A methionine in a loop of the target, a DUF306 domain-containing protein from Actinomycetota, lay against side chains from a loop, a strand and a helix of a 69-residue minibinder. None of the binders described here was made or assayed, and their structures and binding effects are all predictions.

Target sequence, possibly a single domain: MRTTRRGAAVFLSLAAILAGCSSAHEERTLAGTSWQLVTIESSDDEQGSTAVPDPTKFTVEFGTDDKAFFQLDCNRGNGGYTVEPSADGSGSVSFGPIATTMMLCPQPSLDQEVATALSNVAGYLFQDDRLHLSLKADGGILTWKPAP

Starting binder: QHNFEFEIRGPKAMKVVKAFLKQNKGEVDPAKLMKYLEEKMAETDDEELKEYLADVYEQAKAEYARQNQ

That methionine, Met102, touched the binder's Phe6, Ile8, Met14 and Leu21. The binder's first strand ran beside target Ala99 and Thr100, while its first helix reached target Leu104 and the helix bearing Asp111 and Gln112. Each candidate was made from, and compared with, the best design so far.

## Candidate 1

With I8V, predicted affinity increased greatly, and the substitution was kept. Valine, one carbon shorter, preserved this strand position's backbone hydrogen bond with target Thr100 and its packing against Met102. Binder Met14 moved from target Ala115 to Ile98, and Lys18 met target Gln112, which lost its bond to Pro11. The smaller side chain may have let the helix settle differently.

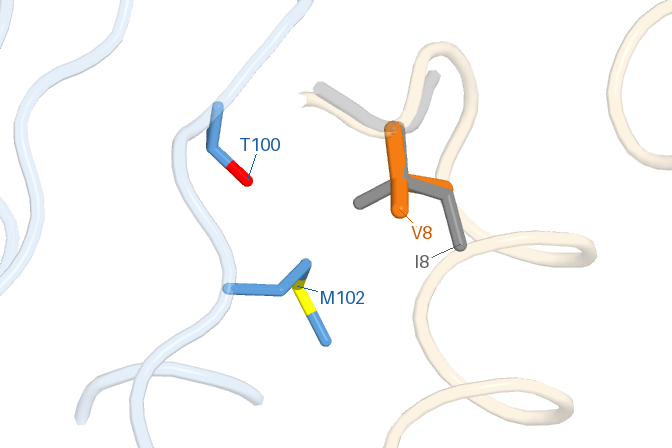
I8V beside target Thr100 and Met102, with the old side chain gray, the new one orange and target residues blue. Each close-up shows one of several predicted models, with close polar atoms joined by dashes; some don't hold up in repeat predictions, and the text doesn't count them.

## Candidate 2

G26A weakened the modelled interaction. Glycine in this binder loop had only grazed target Leu104, whereas alanine rested against it, as did binder Lys18 and Lys22. Met14, however, lost target Ile98. The added packing perhaps came at the cost of a backbone shape that suited glycine.

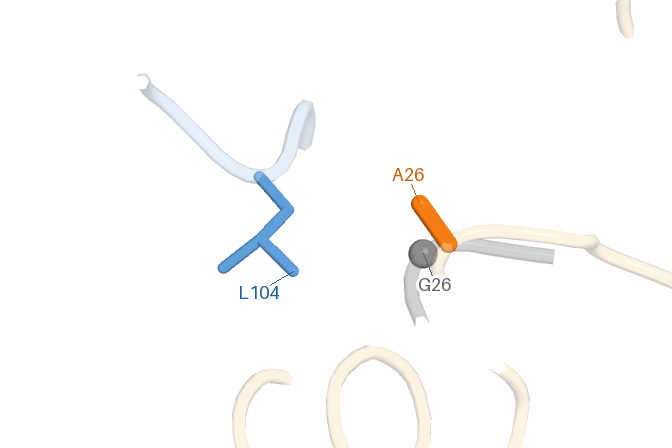
G26A beside target Leu104.

## Candidate 3

Together, V8Y and K18R made binding far less likely, by the model. Val8 had lain against target Met102, and Lys18 had formed a salt bridge with target Asp111. The variant could not be placed reliably. Tyrosine may have crowded the strand, but the two effects could not be separated.

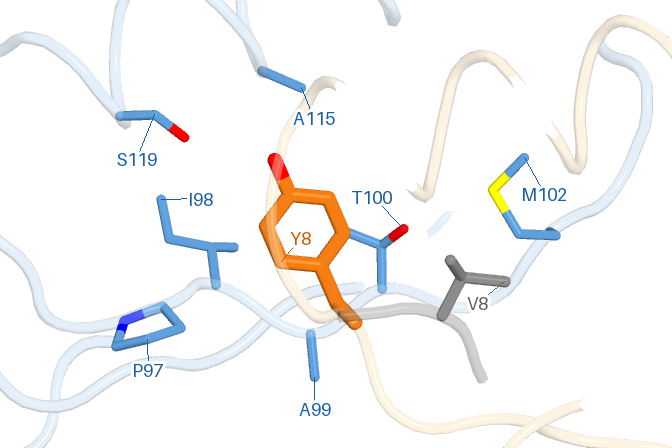
V8Y laid onto the earlier pose, with target Pro97 to Thr100, Met102, Ala115 and Ser119.

## Candidate 4

The predicted effect of K22I was positive, and it was carried forward. Both side chains only brushed target Leu104 from the first helix, so the benefit was probably indirect. Binder Pro11 and Lys15 gained backbone hydrogen bonds to target Gln112 as Lys18 left it, Met14 returned from target Ile98 to Ala115, and Arg9 lost a bond to the backbone of target Pro97.

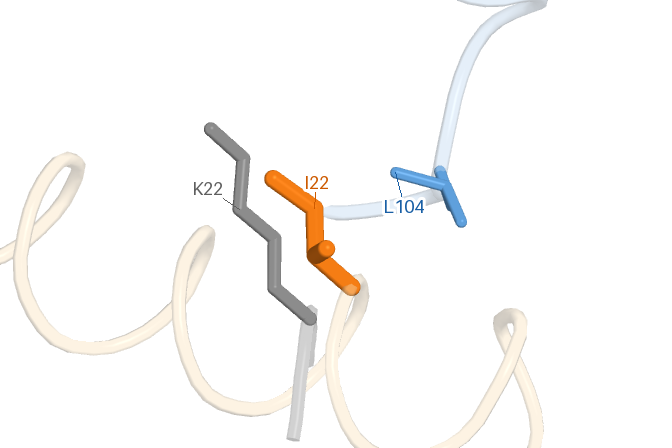
K22I near target Leu104.

## Candidate 5

F6P was predicted to destabilize the complex severely. Proline retained this loop position's backbone hydrogen bond with target Met102 but lost the packing that the aromatic ring had supplied. Binder Glu7 also slid from target Thr100 to Ala99, suggesting a disturbance of the adjoining strand.

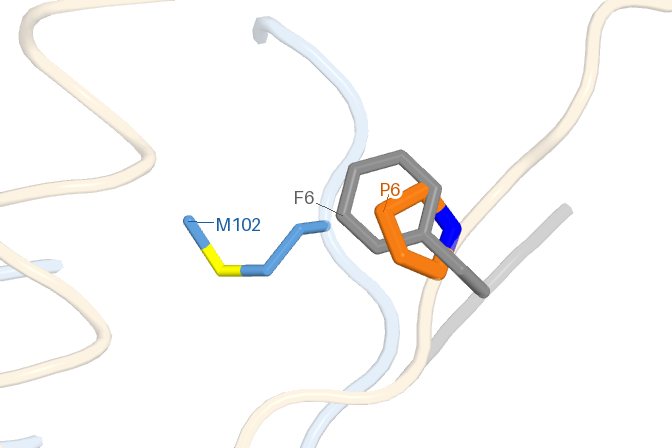
F6P beside target Met102.

## Candidate 6

Predicted affinity decreased with Y52F. Either ring, projecting from the binder's third helix, lay against target Pro97. Binder Lys15 lost its backbone bond to target Gln112, but the contacts did not show why removing the hydroxyl mattered.

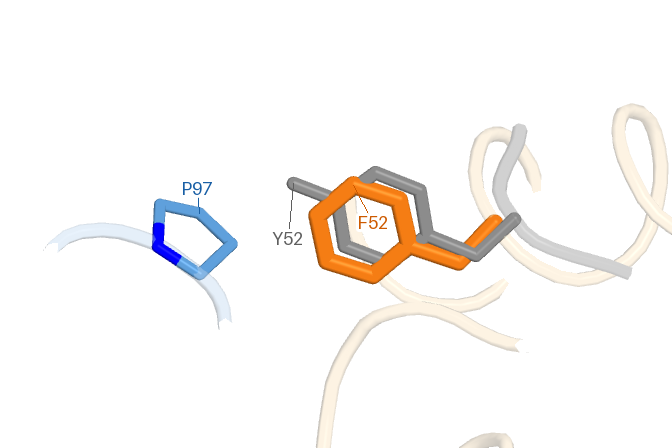
Y52F beside target Pro97.

## Candidate 7

K18L made the modelled interaction much weaker. Leucine could not reproduce the salt bridge from the first helix to target Asp111, and no dependable binding geometry emerged. A purely hydrocarbon side chain probably suited this polar patch poorly.

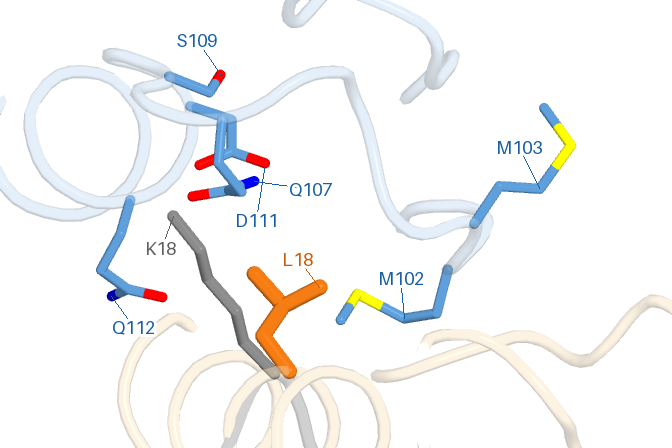
K18L laid onto the earlier pose, among target residues including Gln107, Asp111 and Gln112.

## Candidate 8

K25G had a negative predicted effect. This binder loop position scarcely reached target Leu104 before or after, although Lys15 again lost its bond to target Gln112. Direct contacts explained little, but glycine may have loosened the loop.

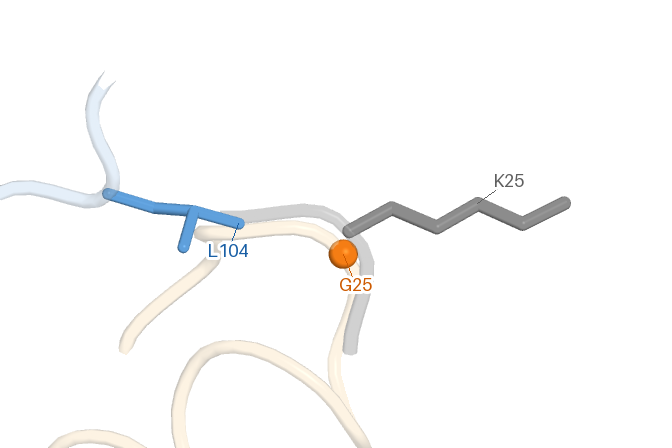
K25G near target Leu104.

## Candidate 9

F6P combined with K18H increased predicted affinity, and both were kept. Histidine exchanged the salt bridge with target Asp111 for packing and a hydrogen bond with Gln112. Binder Pro6 lay against target Met102, and Ile22 reached target Leu104 and Gln107. Met14 traded target Met102 for Ile98, while Pro11 released target Gln112 and Thr116. Since F6P alone had been strongly unfavorable, histidine made the difference in this background, perhaps by reseating the helix.

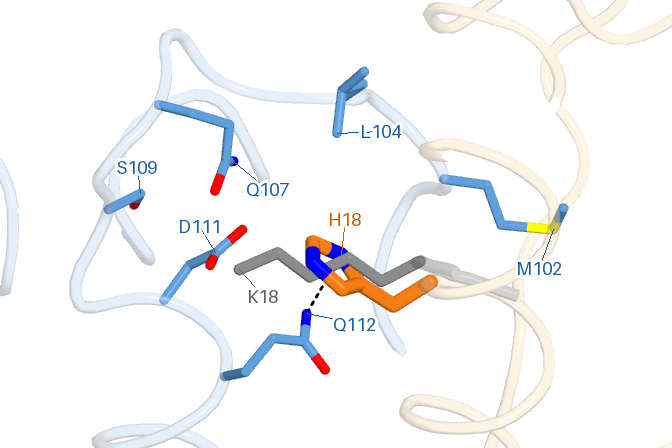
K18H among target residues including Leu104, Gln107, Asp111 and Gln112.

## Candidate 10

P6A left predicted affinity about the same, so proline stayed. Alanine gave up the backbone bond and packing with target Met102, only skimming Thr100 to Met102. With His18 present, the binder apparently depended little on this loop position.

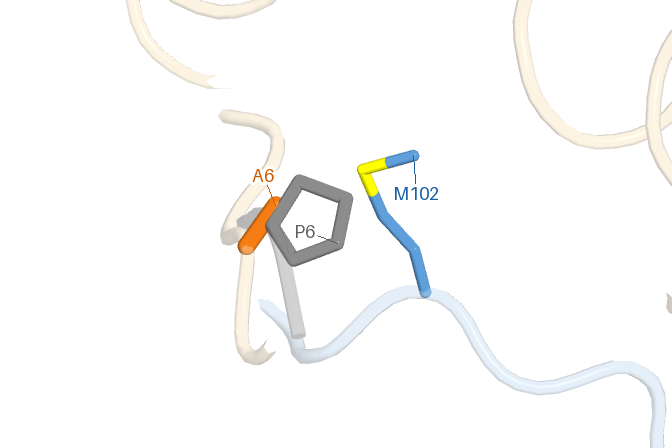
P6A beside target Met102.

## Candidate 11

With L21P, the modelled interaction became far weaker. Leucine had spanned target Met102 and Leu104, but proline reached only Met102. Binder His18 switched its hydrogen bonding from target Gln112 to Thr100 and Thr101, and Ile22 lost target Gln107. Lacking a backbone amide hydrogen, proline probably distorted the first helix.

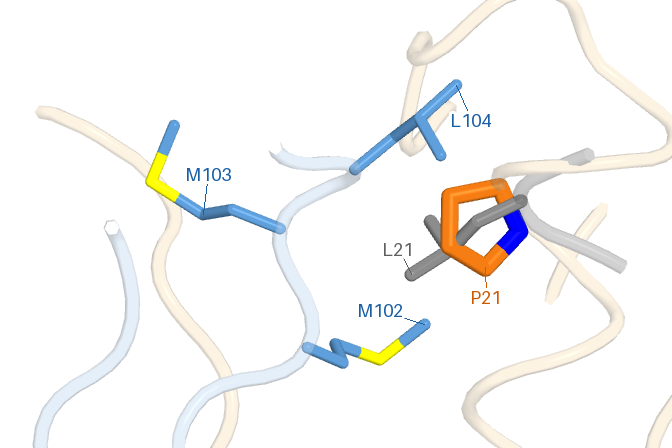
L21P with target Met102, Met103 and Leu104.

## Candidate 12

E7D sharply decreased predicted affinity. Glutamate on the binder's strand had rested against target Thr100, and the variant's placement was uncertain. Because the charge was unchanged, aspartate's shorter reach or lower preference for strands was a plausible cause.

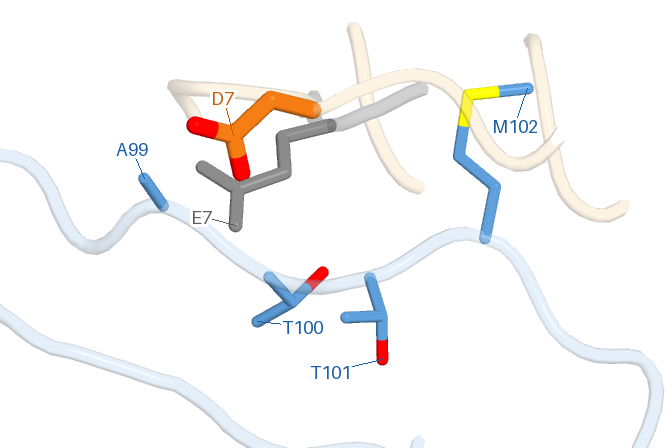
E7D laid onto the earlier pose, with target Ala99 to Met102.

## Candidate 13

The pair R9E and I22E had a strongly negative predicted effect. Arg9 had lain along target Pro97 and Ala99, and Ile22 against target Leu104 and Gln107. No convincing complex emerged. Carboxylates may have suited these largely nonpolar contacts poorly, though neither substitution was tried alone.

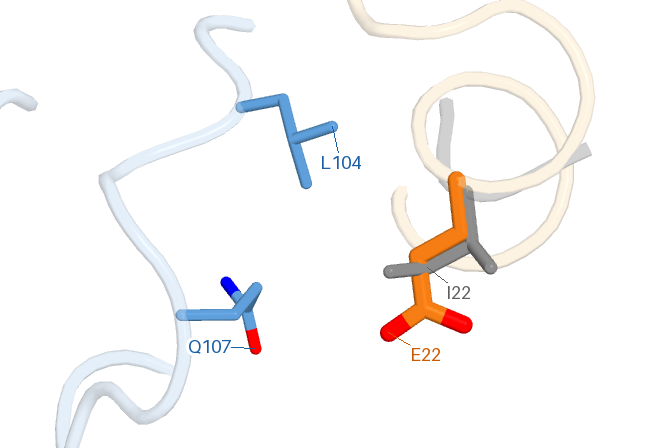
I22E laid onto the earlier pose, with target Leu104 and Gln107.

## Candidate 14

A binder carrying R9E and H18Y was much less likely to bind, by the model, and found no settled position. It lacked both the arginine beside target Pro97 and the histidine bonded to target Gln112. Charge reversal, the larger ring or both could have been responsible.

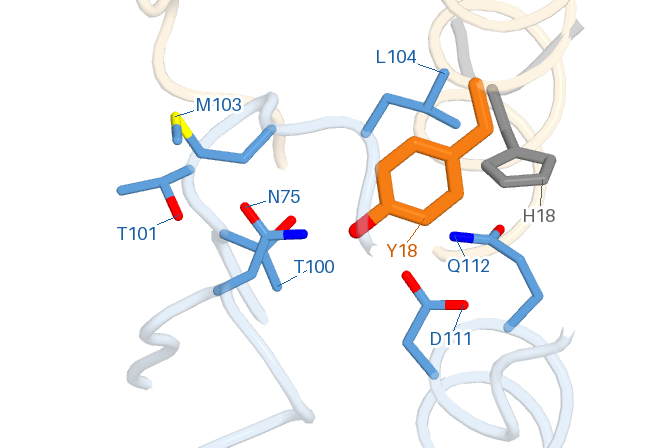
H18Y laid onto the earlier pose, among target residues including Thr100, Leu104, Asp111 and Gln112.

## Candidate 15

V8N with P11L was predicted to destabilize the complex greatly. Val8 had touched target Met102, and Pro11, early in the first helix, target Ser119. The new contacts could not be trusted. A polar amide in a nonpolar spot and extra bulk on the helix were both possible causes.

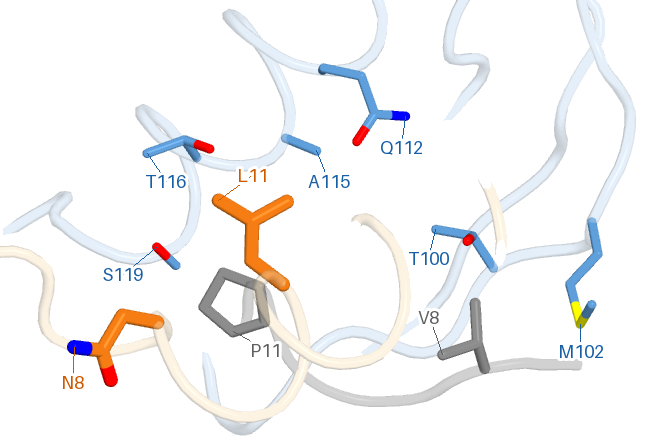
V8N and P11L laid onto the earlier pose, with target residues including Thr100, Met102 and Ser119.

## Candidate 16

Predicted affinity fell steeply with M14L and V56W. Met14 had fitted against target Ile98 and Thr100, and Val56, in the third helix, against target Met102. No reliable arrangement was found. Branched leucine or the much larger tryptophan may have disrupted this close packing.

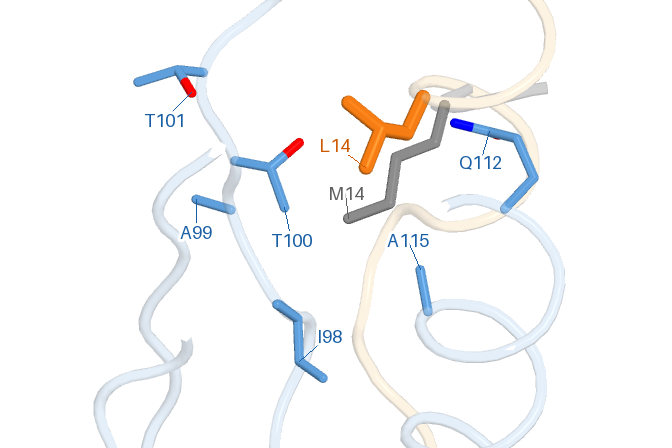
M14L laid onto the earlier pose, with target Ile98 to Thr101, Gln112 and Ala115.

## Candidate 17

R9Y greatly weakened the modelled interaction and left the binder's position unresolved. Arginine's long, flexible chain had extended from the strand across target Pro97 and Ala99, a path that a rigid ring perhaps could not follow.

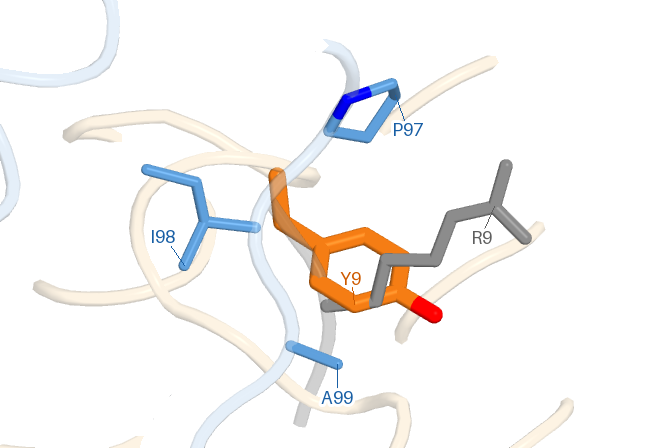
R9Y laid onto the earlier pose, with target Pro97, Ile98 and Ala99.

## Candidate 18

The predicted effect of L33I was large and negative. Leucine in the second helix had made glancing contact with target Met102, and isoleucine made no consistent contact. Elsewhere, binder Pro6 lost its packing with target Met102, Glu7 left target Thr100, and His18 lost its bond to target Gln112. Branching nearer the backbone may have altered the binder's own packing and so shifted the interface.

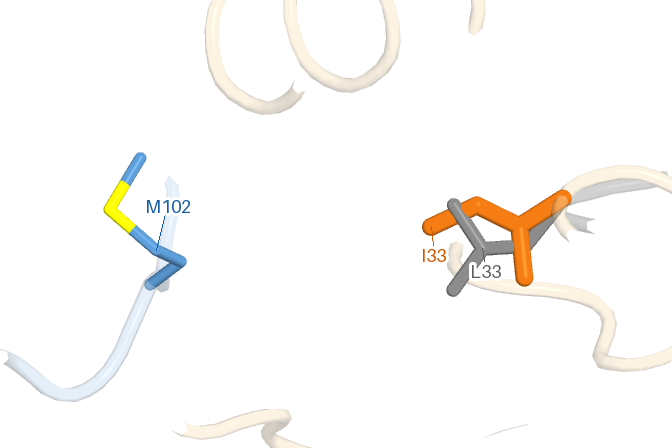
L33I near target Met102.

## Candidate 19

R9K was essentially neutral for predicted affinity, and arginine was retained. Lysine covered the same target residues, Pro97 and Ala99, consistent with this strand position accepting a long, flexible, positively charged side chain.

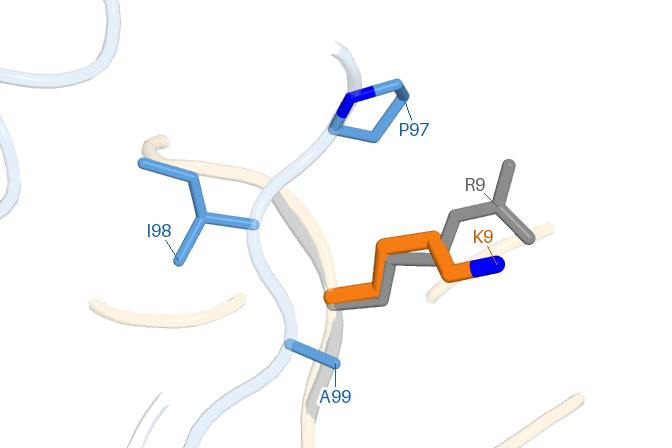
R9K with target Pro97, Ile98 and Ala99.

## The resulting design

Candidate 9 was the best overall. It carried F6P, I8V, K18H and K22I, and its predicted affinity was far above that of the starting binder.

Final sequence: QHNFEPEVRGPKAMKVVHAFLIQNKGEVDPAKLMKYLEEKMAETDDEELKEYLADVYEQAKAEYARQNQ

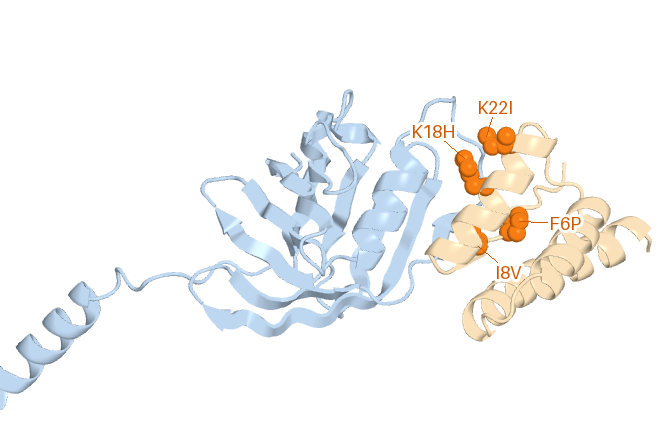
The whole final complex, with the target pale blue, the binder pale orange and side chains that differ from the start as orange spheres.

## What the predictions favored

The predictions favored a binder that paired its backbone with the target's, through hydrogen bonds from Pro6, Val8 and Gly10 to target Met102, Thr100 and Ile98, respectively. Along this stretch they preferred glutamate to aspartate at position 7, compact valine at 8, and arginine or lysine at 9. Position 6 accepted proline or alanine once His18 was present.

Nonpolar side chains surrounded target Met102, including binder Val8, Val17, Leu21 and Val56. Leu21 and Ile22 covered target Leu104, Met14 lay against target Ile98 and Thr100, and Tyr52 met target Pro97. Binder position 18 appeared to need a polar partner for target Asp111 or Gln112, supplied by histidine in the best design.

The predictions argued against leucine at 18, proline at 21 and tyrosine at 9, and, less certainly because they came in pairs, against acidic residues at 9 and 22 or large rings at 8, 18 and 56. They also favored keeping Lys25, Gly26, Leu33 and the hydroxyl of Tyr52, which may have served mainly to hold the binder in shape.